# Recognition of a RusA family endonuclease by a nanobody

The target was a RusA family crossover junction endodeoxyribonuclease from Betaproteobacteria: MKSITLVLPYPISANRYWRTYMPKGFKAPVTTLSAEAKAYKKLVAGIIHRAGVRKPFDGRVAVDIALYPHRPQDWARRAKKDPECWDDDVQCIDLDNANKVLLDSLKGLVFHDDKWVRKLFGERMEPDGDARVVVTITQLVPERAQQGLFAARQKHRATRGNDGTCSSTETLGSLGGRHRKLASNLRGD

The starting binder was a nanobody (VHH) of 121 residues: QVQLVESGGGVVQPGRSLRLSCAASGFTFSRYDMGWYRQAPGKQRELVASITNTGRLTNYADSVKGRFTISRDNSKNTMYLQMNSLKPEDTAVYYCAKPKPNGWDDEADYWGQGTQVTVSS

Modelled complex:
Amino acid sequence: MKSITLVLPYPISANRYWRTYMPKGFKAPVTTLSAEAKAYKKLVAGIIHRAGVRKPFDGRVAVDIALYPHRPQDWARRAKKDPECWDDDVQCIDLDNANKVLLDSLKGLVFHDDKWVRKLFGERMEPDGDARVVVTITQLVPERAQQGLFAARQKHRATRGNDGTCSSTETLGSLGGRHRKLASNLRGD
Amino acid sequence: QVQLVESGGGVVQPGRSLRLSCAASGFTFSRYDMGWYRQAPGKQRELVASITNTGRLTNYADSVKGRFTISRDNSKNTMYLQMNSLKPEDTAVYYCAKPKPNGWDDEADYWGQGTQVTVSS
């Protein structure tokens, strides 16, 4: 039972990662990976391999995504004027788009499929230098063994619905919904 | 430079509790994952618990799961380990450490000097 942390390149936006077009004779559009997406996945796969990940985690995982936009050259001047909000205007891809790209690039390498991601956290971080994303993947152990140990107490307390495995965290619908459909909403137009 | 200073160790009876603290300095604490590790005499150093930089994810060794709780307060540059229901096999020197980037949480780059925890009758 282990946790792995990966420092990955800043992701490209979802509308650059997937391409959607209408093939001749088709009644519905098709979505495929762009050349940029293939290059990004190759970089990510290399980092995963060098970090010592031999195979995907089996079973449930939690994924924590910390997204660092690039720190602008005038950051010190901005931070002096407004220490708490200076980075609100820093350009950054949408967190939900970053999550889609990151989960796709990790799938099959660190976890088998998106259905195994039981907890997903995302945060846009204050810039501190280079644009990057820090991802931590932790294997989750089902609570069945703990429930078996405390089953009698759980019955009397009726607390089963409130266990800590029911995530109320920031699960993005596009990630949880497996929105890899052929629809054009990832392309923006 | 990076400094990690553990405190809170001591001698306790089985079944009692201790709370360890790790004061960090010389780096931006809130940017980095942290971990607690331990080494018993004649044994290899092992991961006890790890925590992400934001505190949102934790990981525990099987031997301590359900008994120990890792936490952090980034405003105080401090990490904690609450150790409940202590057993004689928890006797070790406990280290706080900064895990390696791009790697598993059972490896670390920087170590504190350690604090002794002894659980005996």

The site lay mainly on the target's strands. The binder's CDR3 ran along target Lys2 to Val7 and reached toward Val53 and Phe57. CDR2 covered the surface around target Ala62, Asp64, Phe121 and Thr136, while CDR1 met target Thr5 and Asp128.

Every structure and effect reported here rests on computation rather than measurement. Residues are numbered sequentially along each chain, not by an antibody scheme. Each mutant was made from, and compared with, the best design so far.

## 1. p.Leu57Thr

The change p.Leu57Thr gave a worse predicted binder. In CDR2, leucine had packed against target Ala62, Asp64 and Phe121. Threonine kept only Asp64, adding a hydrogen bond to it, and the pose shifted. That bond apparently did not repay the lost nonpolar contact.

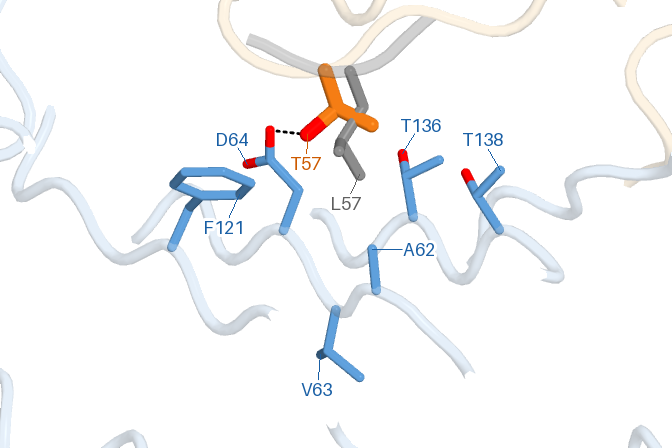
The p.Leu57Thr site, with the old side chain gray, the new one orange, and target residues including Ala62, Asp64 and Phe121 blue. The close-ups each come from a single predicted structure, whose polar contacts are dashed; the description keeps to bonds found in a majority of the models.

## 2. p.Asn102Tyr

The effect of p.Asn102Tyr was to lower predicted affinity sharply. This CDR3 asparagine had rested on target Val7 and hydrogen-bonded to its backbone. The mutant could not be placed reliably, so a poor fit of the bulky ring remained a conjecture.

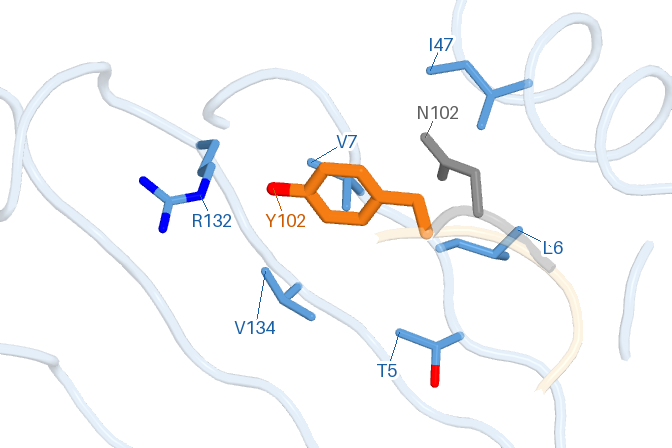
The p.Asn102Tyr mutant laid onto the earlier pose, beside target Thr5, Leu6 and Val7.

## 3. p.Pro101Ile and p.Gly103Leu

Together, p.Pro101Ile and p.Gly103Leu severely compromised predicted affinity. In CDR3, Pro101 had made no steady contact, whereas Gly103 had shared a backbone hydrogen bond with target Thr5. No dependable pose emerged. Replacing proline and glycine may have reshaped the loop, but neither change was isolated.

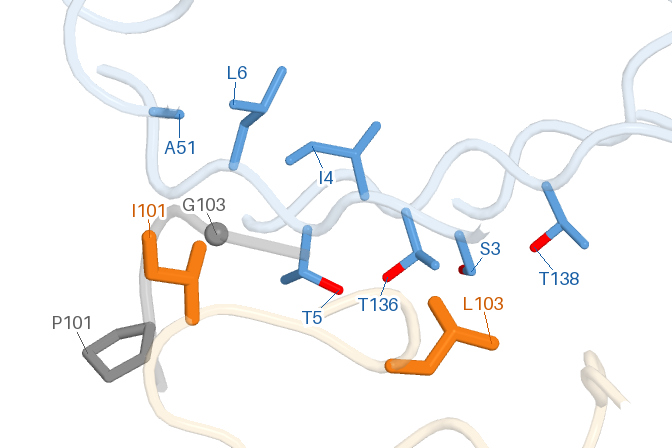
The p.Pro101Ile and p.Gly103Leu mutant laid onto the earlier pose, near target Ile4, Thr5 and Leu6.

## 4. p.Asp33Asn

With p.Asp33Asn, the complex was predicted to be more stable. The CDR1 aspartate had hydrogen-bonded to target Thr5; asparagine, in a shifted pose, bonded to both Thr5 and Thr136. An amide can donate hydrogen bonds as well as accept them, which plausibly suited these hydroxyl-bearing residues. The change was carried forward.

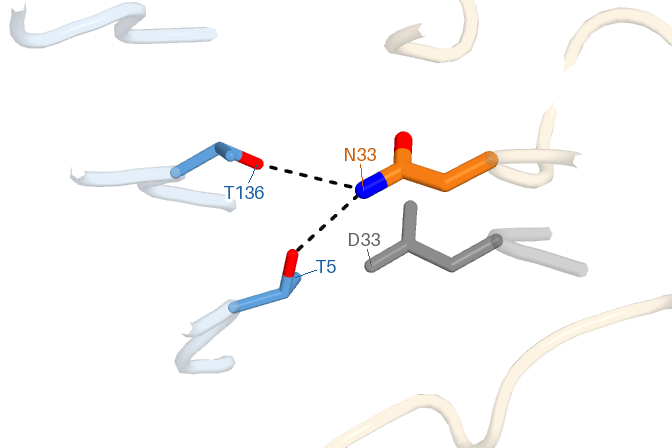
The p.Asp33Asn site with target Thr5 and Thr136.

## 5. p.Asp105Leu

For the p.Asp105Leu mutant, computed affinity declined steeply. Both residues at this CDR3 position lay against target Ser3 and paired with its backbone, so local contacts did not explain the loss. The pose moved, however, and binder Trp104 lost its packing against target Lys2 and Gly52.

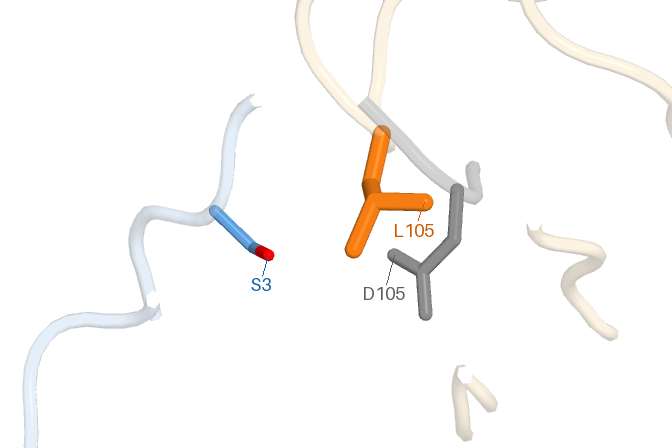
The p.Asp105Leu site with target Ser3.

## 6. p.Thr58Ile and p.Trp104Tyr

Combining p.Thr58Ile and p.Trp104Tyr gave a better predicted binder. CDR2 position 58 only grazed target Thr138, before and after. In CDR3, tyrosine preserved tryptophan's packing against target Lys2, Ile4, Val53 and Phe57 but gave up Ser3 and Gly52. Binder Thr54 also gained a hydrogen bond to target Asp64. Neither change could be credited alone, and both were kept.

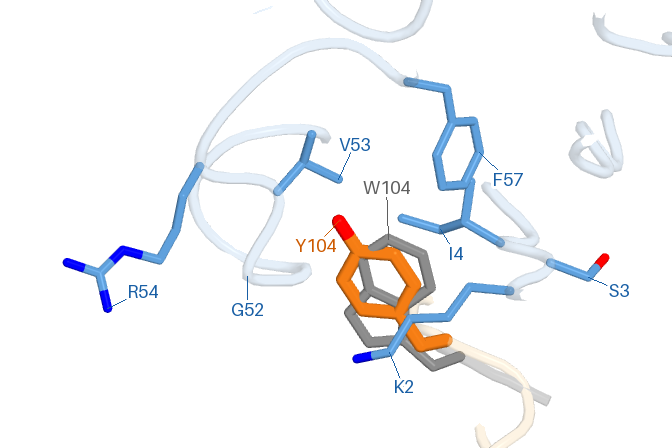
The p.Trp104Tyr site with target Lys2, Ile4, Val53 and Phe57.

## 7. p.Asn33His and p.Asn102Asp

Introducing p.Asn33His and p.Asn102Asp lowered expected affinity. Histidine retained the bonds to target Thr5 and Thr136, but aspartate lost the bond to the target's Val7 backbone, perhaps because a carboxylate cannot act as donor. CDR2 also lost hydrogen bonds to target Tyr68 and Asp64. Either change could have been responsible.

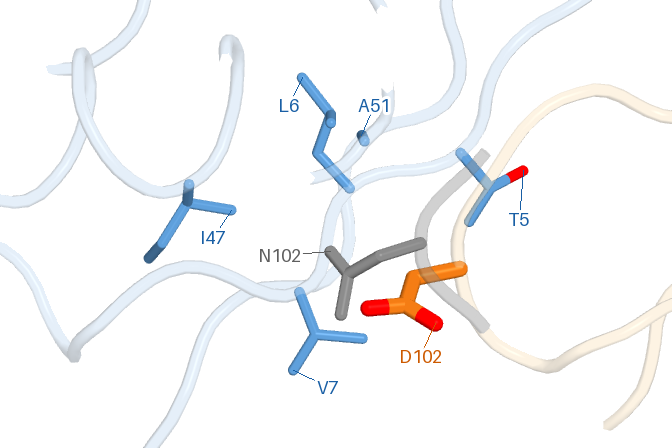
The p.Asn102Asp site with target Thr5, Leu6 and Val7.

## 8. p.Leu57His

The p.Leu57His change greatly compromised modelled affinity. Leucine had by then covered target Ala62, Val63, Asp64, Phe121 and Thr136; histidine, in an altered pose, reached only Asp64 and Phe121. A flat, polar ring probably matched this surface less well than a branched hydrocarbon.

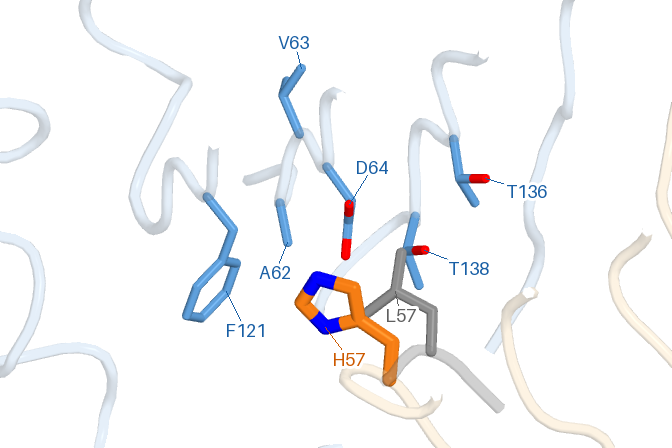
The p.Leu57His site with target Ala62, Asp64, Phe121 and Thr136.

## 9. p.Arg56Ile and p.Asp105Leu

Once the binder acquired p.Arg56Ile and p.Asp105Leu, the modelled complex was far less stable. Isoleucine in CDR2 still touched target Phe121 but forfeited arginine's salt bridges to Asp64 and Glu123. Binder Leu105 kept the backbone pairing with target Ser3, although the pose shifted. Since p.Asp105Leu had already been very costly alone, the arginine's importance remained uncertain.

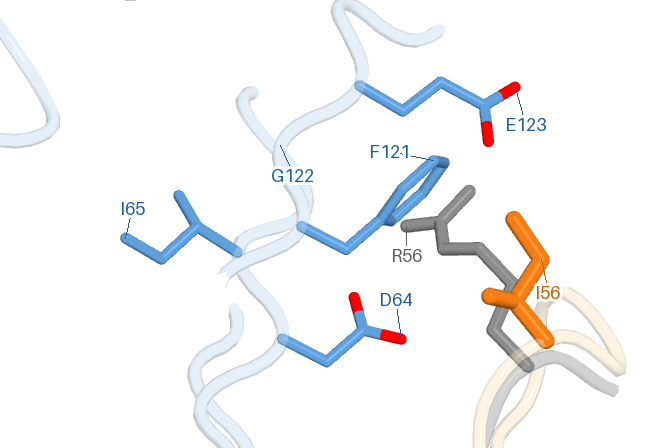
The p.Arg56Ile site with target Asp64, Phe121 and Glu123.

## 10. p.Asn53Leu

For the p.Asn53Leu mutant, predicted affinity improved. This CDR2 position exchanged a hydrogen bond to target Tyr68 for packing against Ala66 and Val134. Burial of those nonpolar side chains seemingly outweighed both that bond and the lost salt bridge between binder Arg56 and target Asp64. The mutant became the best design so far.

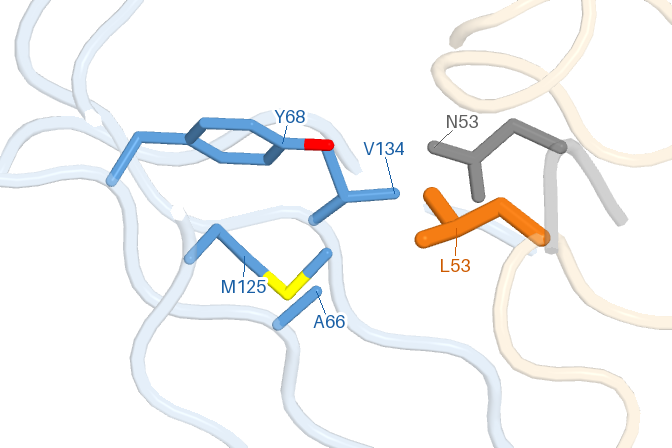
The p.Asn53Leu site with target Ala66, Tyr68 and Val134.

## 11. p.Arg31Asp

The charge reversal p.Arg31Asp gave a much worse predicted binder. The CDR1 arginine had formed a salt bridge with target Asp128; aspartate paired with target Arg132 instead. The pose shifted, and binder Thr52 lost its hydrogen bond to target Asp64 and its packing against Thr136. The new ion pair may have drawn the binder out of position.

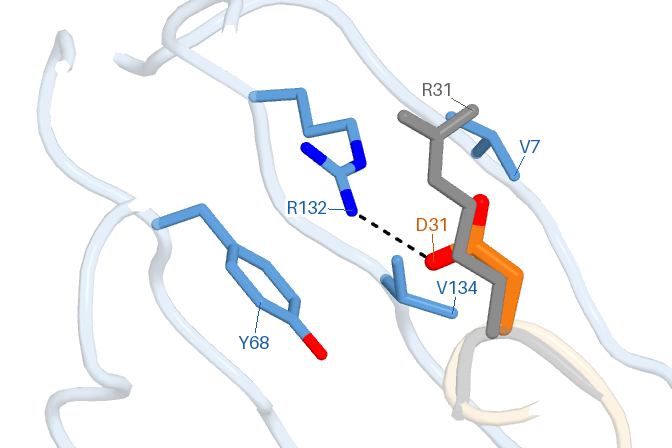
The p.Arg31Asp site, with the old binder laid onto the new pose, near target Tyr68, Arg132 and Val134.

## 12. p.Tyr104Trp

The reversion p.Tyr104Trp left computed affinity essentially unchanged. Tryptophan covered the same target residues as tyrosine and regained Ser3 and Gly52, including a hydrogen bond to the latter's backbone. Either aromatic ring appeared sufficient, which cautioned against crediting tyrosine alone for the gain in mutant 6. The binder kept Tyr104.

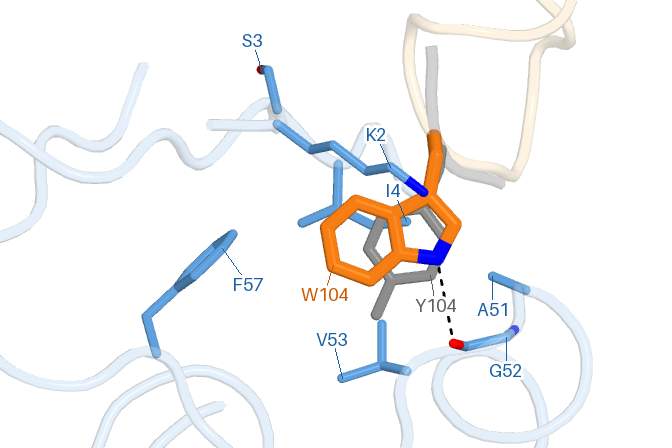
The p.Tyr104Trp site with target Ile4, Gly52, Val53 and Phe57.

## 13. p.Arg31Ser and p.Pro101Tyr

The pair p.Arg31Ser and p.Pro101Tyr left predicted affinity about the same. Serine surrendered the salt bridge to target Asp128, while tyrosine settled against target Thr5, Val7 and Val134, where proline had made only glancing contact. A loss and a gain may have cancelled, or both may have mattered little. Neither change was kept.

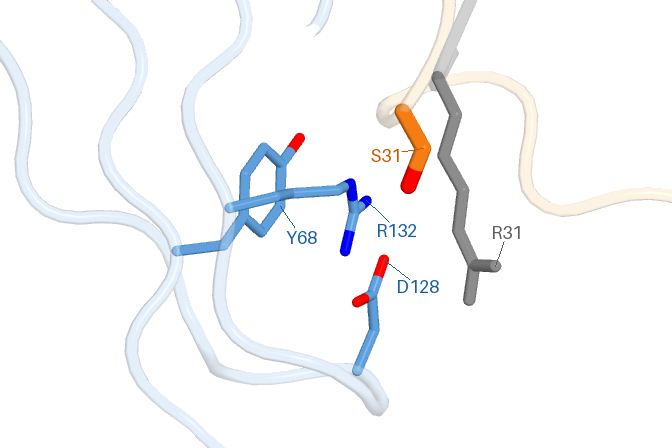
The p.Arg31Ser site with target Tyr68, Asp128 and Arg132.

## 14. p.Gly103Asp and p.Tyr104Leu

With p.Gly103Asp and p.Tyr104Leu, the complex was expected to be much less stable. Leucine still met target Ile4, Val53 and Phe57, but binder positions 103 and 105 lost their backbone bonds to target Thr5 and Ser3. New ones joined binder 102 to target Thr5 and binder 104 to target Ala51. This suggested a less favorable CDR3 alignment, which could not be assigned to one change.

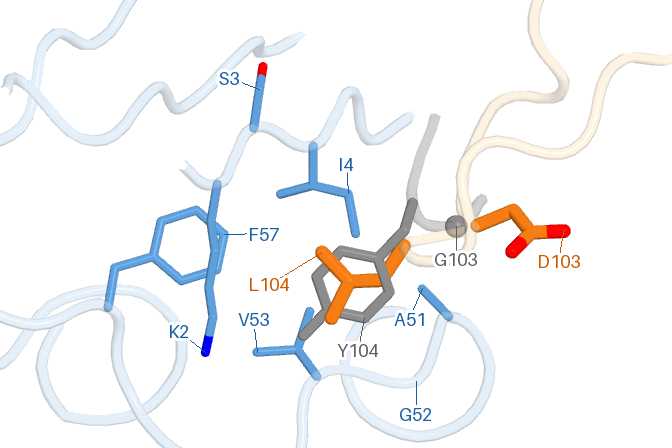
The p.Gly103Asp and p.Tyr104Leu sites with target Ile4, Ala51, Val53 and Phe57.

## 15. p.Leu57Gln

For the p.Leu57Gln mutant, modelled affinity declined. Leucine had spanned target Ala62, Val63, Asp64, Thr136 and Thr138, whereas glutamine lay against only Asp64 and Phe121 in a displaced pose. As with threonine and histidine, a more polar side chain seemed unable to reproduce leucine's packing.

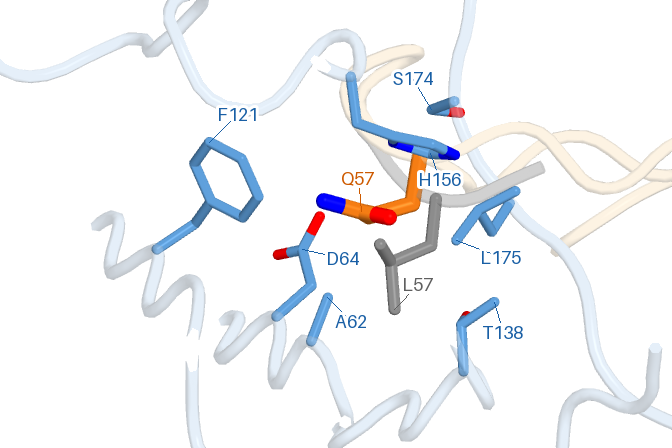
The p.Leu57Gln site with target Ala62, Asp64, Phe121 and Thr138.

## 16. p.Asp105Thr

The change p.Asp105Thr yielded a weaker predicted binder. Threonine preserved the packing and backbone bond with target Ser3, again leaving no local explanation. Binder Asn59 lost contact with target Ser3, as it had in both Leu105 mutants, so aspartate may have supported the interface indirectly.

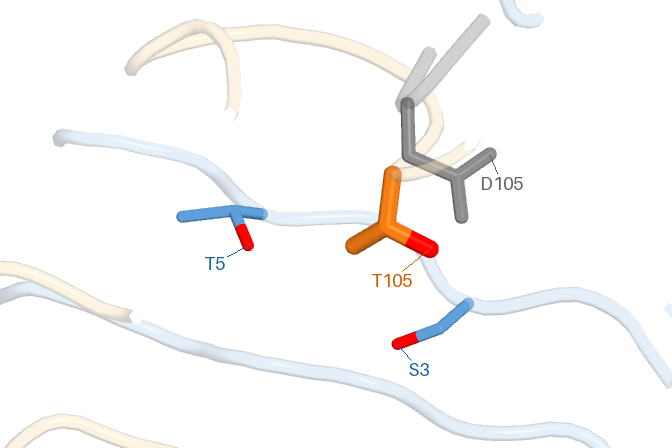
The p.Asp105Thr site with target Ser3 and Thr5.

## 17. p.Leu53Trp and p.Leu57Glu

The joint effect of p.Leu53Trp and p.Leu57Glu was to lower predicted affinity. Tryptophan kept target Ala66, lost Val134, and gained Asp64, Ile65 and a hydrogen bond to Thr136. Glutamate formed a salt bridge with target Lys119 but left Val63, Asp64 and Thr136. The pose moved, and binder Arg56 lost its bridge to target Glu123. The new contacts apparently fell short of those they displaced, though each change's share was unknown.

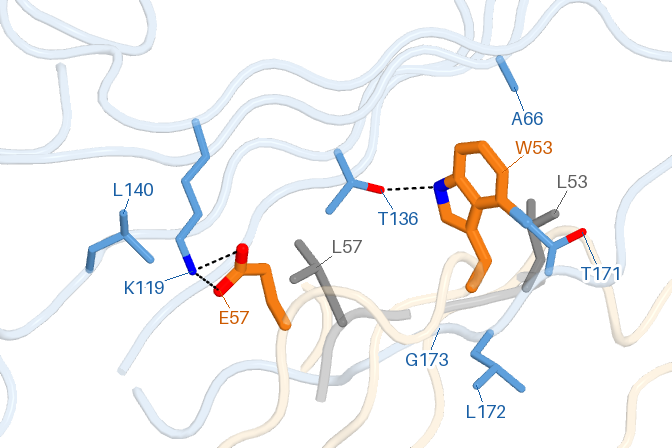
The p.Leu53Trp and p.Leu57Glu sites with target Ala66, Lys119 and Thr136.

## 18. p.Leu53Pro

The p.Leu53Pro change severely compromised computed affinity. Leucine's packing against target Ala66 and Val134 gave way to marginal contact with Val134 and Thr136. In the shifted pose, binder Arg31 lost its salt bridge to target Asp128. Proline was probably too short for the patch and may also have distorted CDR2.

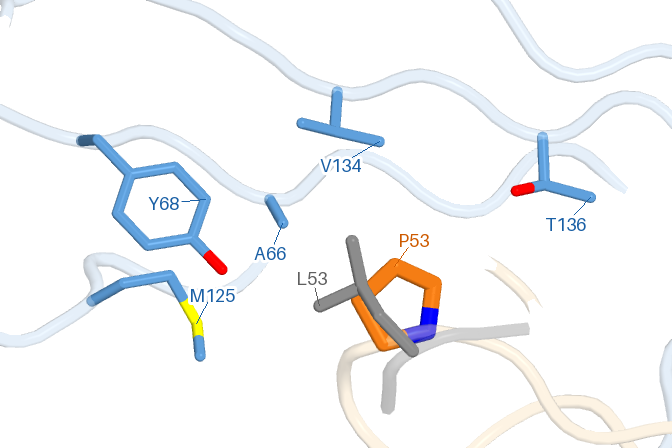
The p.Leu53Pro site with target Ala66, Val134 and Thr136.

## What the target favored

The best design overall was mutant 10, which carried p.Asp33Asn, p.Asn53Leu, p.Thr58Ile and p.Trp104Tyr. It was predicted to bind far better than the starting design, and its interface was modelled with confidence.

Its sequence was: QVQLVESGGGVVQPGRSLRLSCAASGFTFSRYNMGWYRQAPGKQRELVASITLTGRLINYADSVKGRFTISRDNSKNTMYLQMNSLKPEDTAVYYCAKPKPNGYDDEADYWGQGTQVTVSS

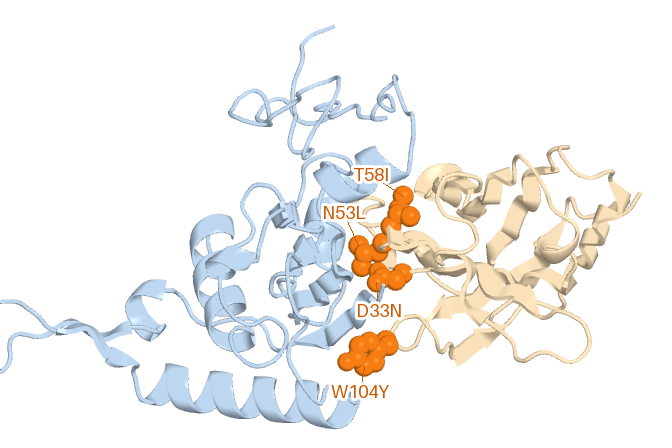
The whole final complex, with the target pale blue, the binder pale orange, and side chains that differ from the start as orange spheres.

The predictions favored a CDR3 that paired with the target's N-terminal strand, binder Gly103 and Asp105 bonding backbone to backbone with target Thr5 and Ser3, and binder Asn102 bonding to the backbone of target Val7. Tyrosine and tryptophan served about equally at binder position 104, against target Ile4, Val53 and Phe57.

In CDR2, they favored leucine at both 53 and 57, the first against target Ala66 and Val134, the second across the patch around target Ala62. Polar contacts accompanied this packing: binder Asn33 linked target Thr5 and Thr136, binder Thr52 and Thr54 bonded to target Asp64, and binder Arg31 and Arg56 paired with target Asp128 and Glu123, respectively.

The binder changes they disfavored were polar residues at 57, proline at 53, aspartate at 31, tyrosine at 102, and leucine or threonine at 105. Replacing Gly103 also appeared risky, although it was tried only alongside other changes. A new hydrogen bond or salt bridge generally brought no predicted benefit when it displaced the CDR2 packing or the CDR3 backbone pairing.